Q: The target is a nuclear transport factor 2 family protein from Hyphomicrobiales, and the binder is a nanobody. Each chain is numbered straight through from its first residue.
Target sequence: MQTTSVSRQIADLDRALLEQRFATVLELCSKGDVEGVAAYFTPDVVYAGGTWRYYLLAQRREGREACAEMLRALYVTYESLGSRIDFLTVEGDRAALKRTTRLRHRGNGKVADVAICNFLRLRDGLICEYSEFPDTLAIAELDE
Starting binder: EVQLVESGGGLVQAGGSLRLSCVASGIDFRKNVFAWYRQPPGNERDWVATIYIKASMYADSVKGRFTVSRDNAKNTLYLQMNSLEPEDTATYYCWDFWNGIWGQGTLVTVSS

The predicted pose of the binder on its target:
């Protein structure tokens, strides 16, 4: 039985397609395109929390509009100068994405490369659940 | 204790202008992200604008007509509303994203 070799080749292709999709989302982030990013969420998306200290990002939030609110707050605070996907692991409907994003704080002009981890669940090619864990020390130094 | 107090609402004819104010107390106003939302009668709150320092974003329905601004010396957030339409009728709320605090709202009624 050669299902292991064929299954890995199929999984690698699915991962590559998802990686391309996430790269597109990250480009929308660098443009500050909140509605464009939110279009990759299901209407019932759940933000499952993370390590940002800000009120909305510390709690579970439900719905595409709540996620757009969070994105607007982040994008007026930080400008994304570009992202690199460091790796993506996919198993079934779950993905783990590690990325490095160059951020500029709009208030003080500081720039840093910030490692960010996202854990995601997908449904019909859209994000139906996600969490976000930035390097909190890097963010704290960027915030002053 | 953080408080946000909106003012400046009232009755205005279509095509008119109003400026709303939101006075903040108990916070470091300069470092906060603020937003304006509005709640039309019988509907849910809709996002209007978000501001941090001089960076701002606007809902498509108000772009070119509304301007959000701030005066750090007075700890005051403003919403300048021009070319008002009856569809702009709503209670307008300011919101402090970092603390999760809403103001009490100020009613704007636009008559045709």
């Amino acid at each position: 039985m050669q299902t292991t070799s064929v299954s890995r080749q199929i999984a690698d292709l699915d991962r590559a397609l998802l990686e391309q999709r996430f790269a597109t989302v990250l480009e929308l982030c660098s443009k500050g395109d909140v509605e464009g990013v939110a279009a990759y969420f299901t209407p019932d998306v759940v933000y499952a929390g993370g390590t940002w200290r800000y009120y909305l990002l510390a709690q579970r939030r439900e719905g595409r509009e709540a996620c757009a609110e969070m994105l607007r707050a982040l994008y007026v605070t930080y400008e994304s100068l570009g992202s690199r996907i460091d790796f993506l692991t996919v198993e079934g409907d779950r993905a783990a994405l590690k990325r490095t994003t160059r951020l500029r704080h709009r208030g003080n002009g500081k720039v840093a490369d910030v490692a960010i981890c996202n854990f995601l669940r997908l449904r019909d090619g859209l994000i139906c659940e996600y969490s976000e864990f930035p390097d909190t020390l890097a963010i704290a130094e960027l915030d002053e | 204790e953080v408080q946000l107090v909106e003012s400046g609402g009232g009755l205005v004819q279509a095509g008119g202008s109003l400026r709303l104010s939101c006075v903040a107390s108990g916070i470091d106003f300069r470092k906060n992200v603020f937003a304006w939302y509005r709640q039309p009668p019988g509907n849910e709150r809709d996002w209007v604008a978000t501001i941090y320092i001089k960076a701002s974003m606007y809902a498509d329905s108000v772009k070119g007509r509304f301007t959000v601004s701030r005066d750090n010396a007075k700890n005051t957030l403003y919403l300048q509303m021009n070319s008002l339409e009856p569809e702009d009728t709503a209670t307008y709320y300011c919101w402090d994203f970092w603390n999760g605090i809403w103001g009490q709202g100020t009613l704007v009624t636009v008559s045709s």
The structures and binding effects discussed here are computed, however plausible, and none has been measured. Step 1 changes three CDR3 residues together: F97Y+W98F+G100R. Is binding lost with them?

A: Yes, predicted binding declines, by a wide margin, so the starting design remains the best design so far. In it, the binder's F97 lies against target L56 and A73, W98 against Y54, and G100 only grazes Y55. The modelled variant has no reliable placement on the target. Adding a hydroxyl, trimming an aromatic ring and introducing a large positive charge may all disturb this patch, but the step can't separate them.

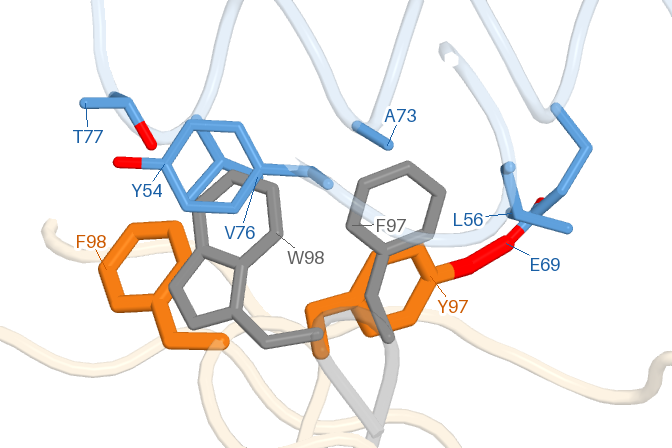
F97Y and W98F, with the old side chains in gray, the new ones in orange and target residues including Y54, L56 and A73 in blue. Throughout, dashed lines are the polar contacts of just the one model drawn; a bond that most other predictions lack is treated as absent in the text.

Q: Step 2 is T50W+M57F in CDR2 plus W98Y in CDR3. Describe how this variant binds the target compared with the best design so far.

A: It is predicted to bind much more weakly, and none of the three is kept. T50 is a small side chain touching V76, M57 spans R72 and V76, and W98 meets Y54. After the changes, the model can't settle on a binding pose. Tryptophan is far bulkier than threonine, so crowding near V76 is a plausible cause, though not an isolated one.

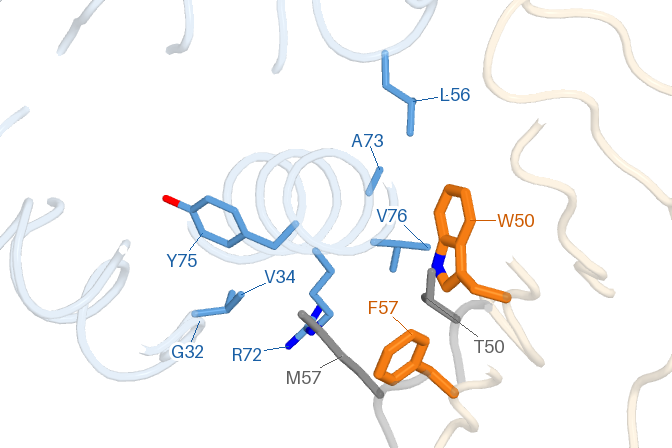
T50W and M57F beside target residues including V34, R72 and V76.

Q: Step 3 is a single CDR2 change, Y52F. If you tried it in the binder, what outcome for binding would you anticipate?

A: A decline, and a large one by prediction; Y52 stays. Its ring lies against V76, T77 and H105, and it also hydrogen-bonds to H105. Phenylalanine keeps the ring but lacks the hydroxyl, so losing that bond is the likely reason. The variant's own pose is too uncertain to show what replaces it.

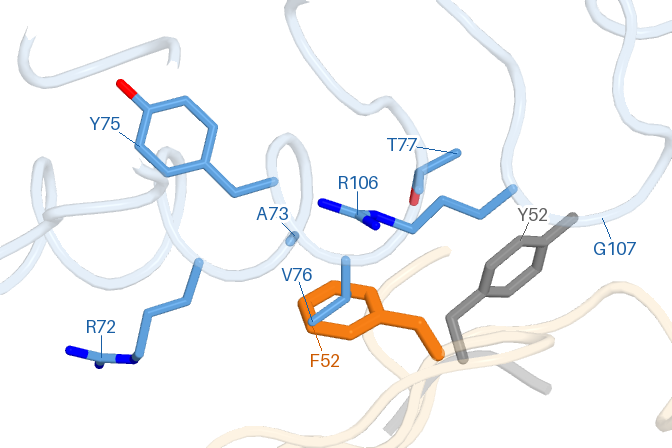
Y52F, laid onto the earlier design's pose, near target residues including V76, T77 and R106.

Q: Step 4 joins V33A in CDR1 with W95N+G100F in CDR3. Give me a call: keep, cut, or indifferent?

A: Cut; predicted binding worsens greatly. V33 contacts A73 and V76, while W95 covers L56 and E69. Alanine and asparagine offer much less nonpolar surface, which probably hurts against L56, A73 and V76. G100F adds a bulky ring where glycine had only slight contact with Y55. No trustworthy interface is left to show which change matters most.

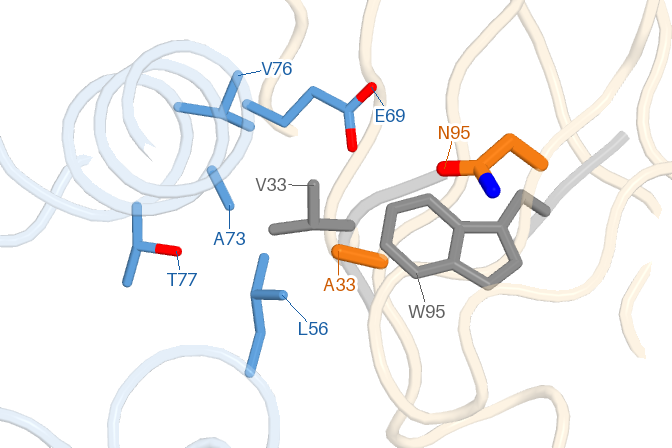
V33A and W95N near target residues including L56, E69, A73 and V76.

Q: Step 5 is T50W+S56E in CDR2 and W95L in CDR3. Any binding penalty?

A: Yes, a heavy one in the predictions, so the starting design still leads. T50 touches V76, S56 sits at the edge of the same residue, and W95 reaches L56 and E69. Leucine is greasy but smaller than tryptophan and not aromatic, so it may cover that last pair less well. The other two changes could equally be to blame, since the docked position is lost.

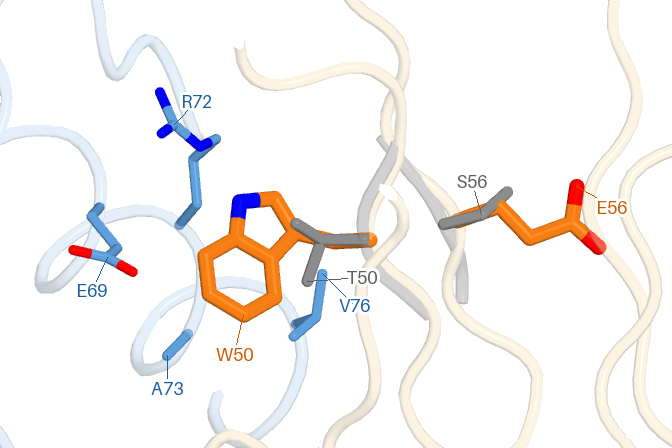
T50W and S56E, laid onto the earlier design's pose, near target residues E69, R72, A73 and V76.

Q: Step 6 is A55H, alone in CDR2. Is binding lost with it?

A: No, it's gained: the model predicts tighter binding, and A55H is carried forward into the best design so far. Residue 55 rests against target R106 both before and after. Histidine is larger and more polar than alanine, so it can plausibly make more of that neighbor, although the contact list itself names the same partner.

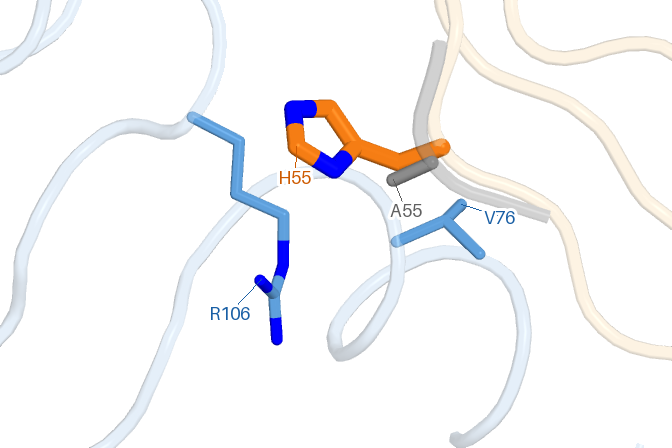
A55H near target residues V76 and R106.

Q: Step 7 tries M57E, a single CDR2 change. Describe how the variant binds the target compared with the best design so far.

A: Much more weakly, by prediction, so M57 stays. In the current best, M57 touches V34, R72, Y75 and V76. Glutamate might be expected to like the positive charge of R72, but it also places a charge among V34, Y75 and V76, which likely costs more. The model no longer finds a dependable pose, and here a single change is responsible.

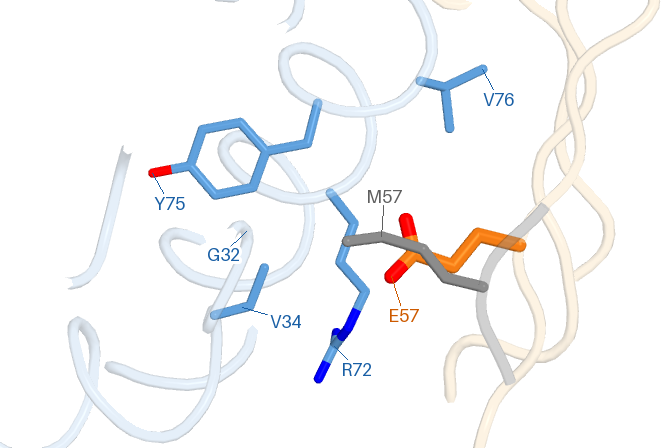
M57E near target residues including V34, R72, Y75 and V76.

Q: Step 8 is G100I, alone in CDR3. If you tried it in the binder, what outcome for binding would you anticipate?

A: Essentially no change, according to the predictions, and the design with G100 is retained. Glycine only skims L56, whereas isoleucine rests against both Y55 and L56. Elsewhere, M57 loses its contact with V34 and W98 its contact with A73. The new nonpolar contact may simply be offset by those losses.

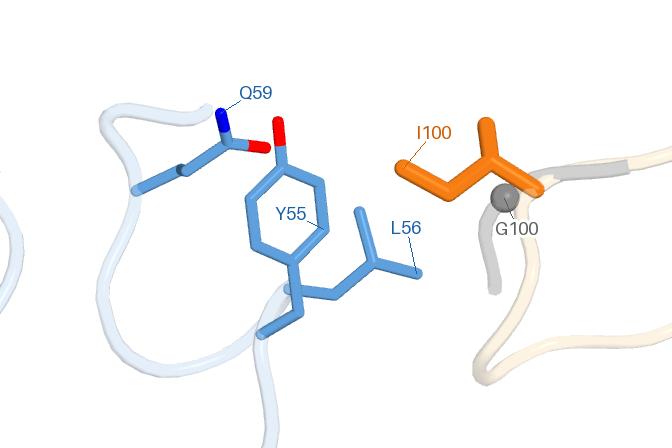
G100I near target residues Y55, L56 and Q59.

Q: Step 9 combines V33L in CDR1 with Y52K+M57P in CDR2. Give me a call: keep, cut, or indifferent?

A: Cut; binding is expected to be far worse. V33 lies on A73 and V76, Y52 on V76, T77 and H105, and M57 on V34, R72, Y75 and V76. Lysine swaps an aromatic ring for a flexible positive charge, a poor match for V76. Still, three contact residues change together and the complex has no credible pose, so the blame is shared.

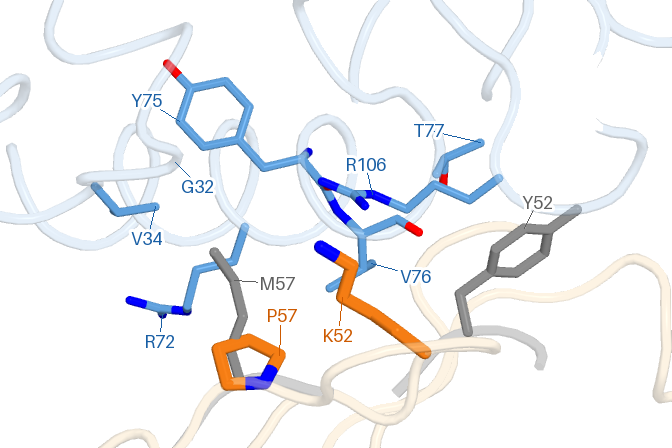
Y52K and M57P, laid onto the earlier design's pose, near target residues including V34, R72, V76 and T77.

Q: Step 10 is T50R, a single change in CDR2. Any binding penalty?

A: Yes, a severe one is predicted, and T50 stays. This small residue lies against V76. Arginine is long and positively charged, so both its size and its charge suit a nonpolar neighbor badly. The modelled binder loses its clear position, and this time no other change shares the blame.

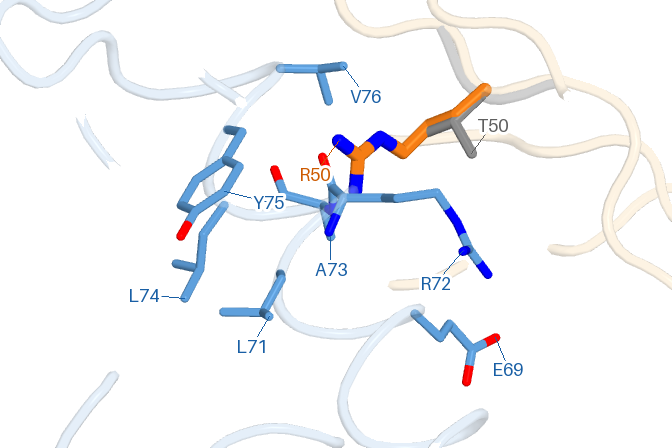
T50R, laid onto the earlier design's pose, near target residues including E69, R72, A73 and V76.

Q: Step 11 is T50W in CDR2 with W98Y+N99F in CDR3. Is binding lost with them?

A: Yes, predicted binding drops sharply, and the design with A55H remains the best so far. T50 meets V76, W98 meets Y54 and A73, and N99 has just a light touch on Y55. Two of the new side chains are much larger than the old ones, so crowding is a reasonable guess. The group doesn't reveal which change does the damage, and its pose is unresolved.

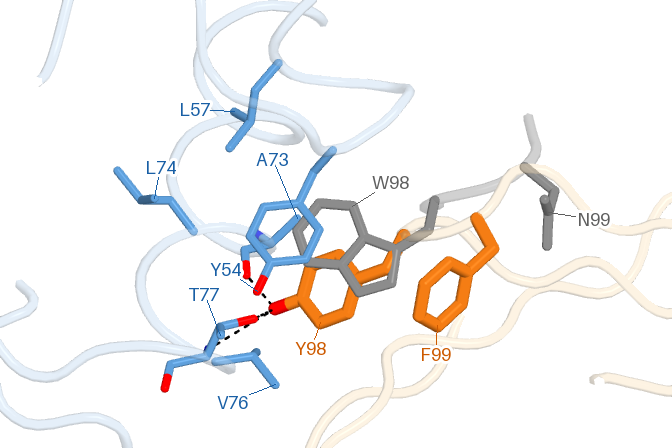
W98Y and N99F near target residues including Y54, L57, A73 and V76.

Q: Step 12 is V33P in CDR1, M57L in CDR2 and N99F in CDR3. Describe how this variant binds the target compared with the best design so far.

A: Far more weakly, in the model's estimate, so nothing is carried forward. V33 contacts A73 and V76, M57 contacts V34, R72, Y75 and V76, and N99 brushes Y55. Proline restricts the chain, which may shift the CDR1 loop. Leucine is nonpolar like methionine, so greasiness at 57 isn't enough to rescue this combination.

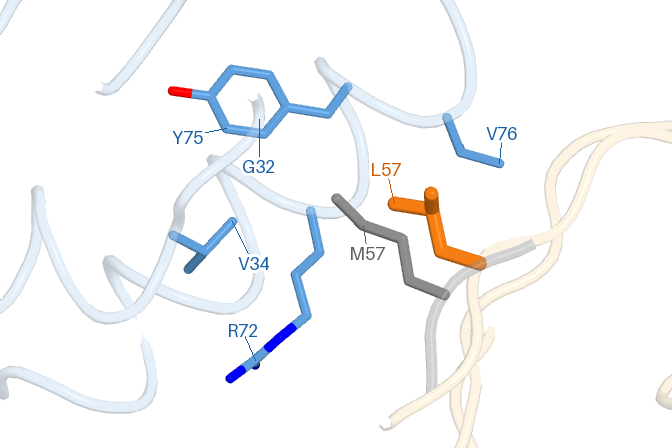
M57L near target residues G32, V34, R72, Y75 and V76.

Q: Step 13 is V33I in CDR1 with Y52T+M57S in CDR2. If you tried it in the binder, what outcome for binding would you anticipate?

A: A decline, again predicted to be large. Y52 covers V76, T77 and H105, and M57 covers V34, R72, Y75 and V76. Threonine and serine are both much smaller, so a loss of contact surface is the likeliest explanation. V33I is a mild change beside A73 and V76, but this step can't judge it alone. The best design so far is unchanged.

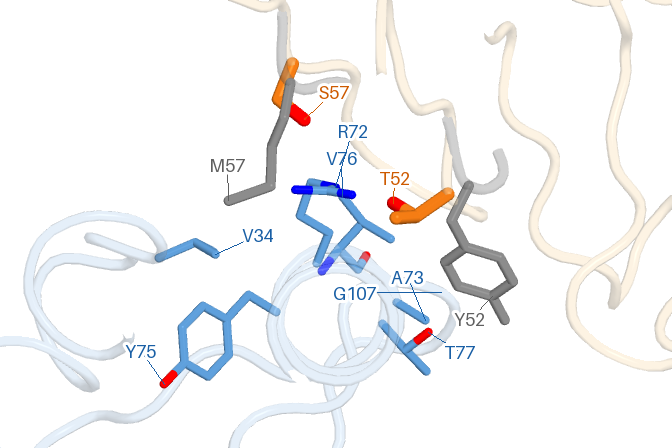
Y52T and M57S, laid onto the earlier design's pose, near target residues including V34, R72, V76 and T77.

Q: Step 14 is V33I in CDR1, S56I in CDR2 and W98I in CDR3. Give me a call: keep, cut, or indifferent?

A: Keep; predicted binding improves, and all three join A55H in the best design so far. The contacts don't explain why. I33 touches A73 but no longer V76, I98 keeps Y54 but drops A73, residue 56 has no lasting contact either way, and M57 loses V34. The gain belongs to the set, not to any one isoleucine.

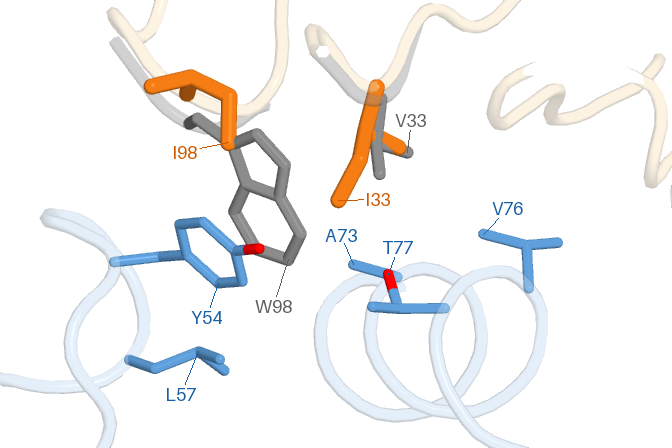
V33I and W98I near target residues Y54, L57, A73, V76 and T77.

Q: Step 15 is I33T in CDR1, Y52H in CDR2 and F97L in CDR3. Any binding penalty?

A: Yes, a large predicted one, so I33, Y52 and F97 stay. I33 lies against A73, Y52 against V76, T77 and H105, and F97 against L56, L57, E69, M70 and A73. Replacing F97's ring with leucine gives up aromatic surface at a busy contact, while threonine is more polar than isoleucine. Either could contribute, but the variant has no firm pose to tell them apart.

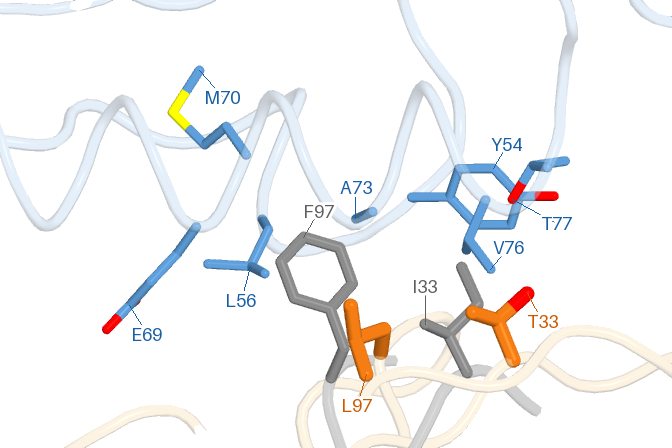
I33T and F97L near target residues including L56, E69, M70 and A73.

Q: Step 16 is R30E in CDR1 with Y52F+K54E in CDR2. Is binding lost with them?

A: No, it's gained, by prediction, and all three changes are kept. F52 still lies against V76, T77 and H105. Just before this step, Y52 shows no hydrogen bond to H105, so removing the hydroxyl may cost less than it did in step 3. Residues 30 and 54 switch from positive to negative without steady target contacts, so any help from them would be indirect and is unproven.

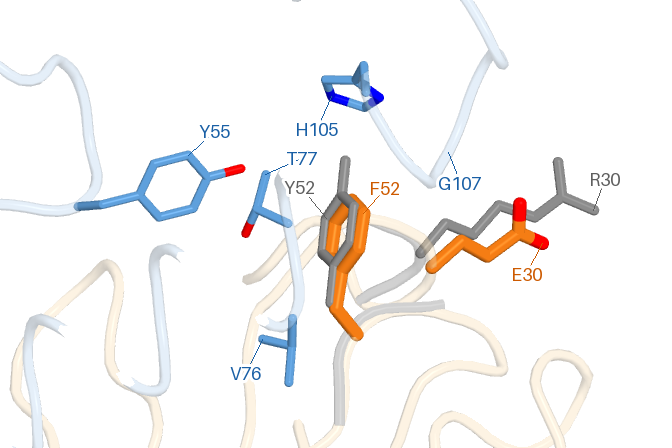
R30E and Y52F near target residues Y55, V76, T77, H105 and G107.

Q: Which design is best at the end, and what does this target want from a binder?

A: The best design is the one from step 16, predicted to bind far better than the start, with a moderately confident interface. It carries R30E, V33I, Y52F, K54E, A55H, S56I and W98I.
Final binder: EVQLVESGGGLVQAGGSLRLSCVASGIDFEKNIFAWYRQPPGNERDWVATIFIEHIMYADSVKGRFTVSRDNAKNTLYLQMNSLEPEDTATYYCWDFINGIWGQGTLVTVSS

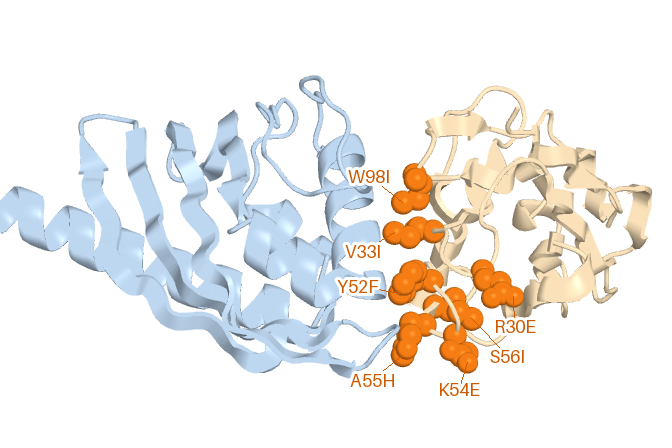
The whole final complex, with the target in pale blue, the binder in pale orange and the side chains that differ from the start as orange spheres.

The predictions favor a mostly nonpolar binder surface over target A73 and V76, with polar contacts around it. At 57, keep methionine: glutamate fails alone, and every other replacement fails within a group. At 50, keep threonine: arginine fails alone, and tryptophan fails in each group that includes it. Position 52 wants an aromatic ring, but whether phenylalanine is tolerated depends on the rest of the design. At 55, histidine suits R106, and in the final model it also hydrogen-bonds to that residue's backbone.

Keep the aromatic residues W95 and F97, though their replacements were only tested in groups. Isoleucine works at 33 and 98 in the winning combination, but its separate value is unknown. Y37, which hydrogen-bonds to E69 and R72, and W47, which lies on R72, were never varied; leaving them alone is the cautious choice. Filling position 100 with isoleucine gains nothing. Above all, avoid putting charge or bulk against V76, and don't read a group's result as a verdict on each member.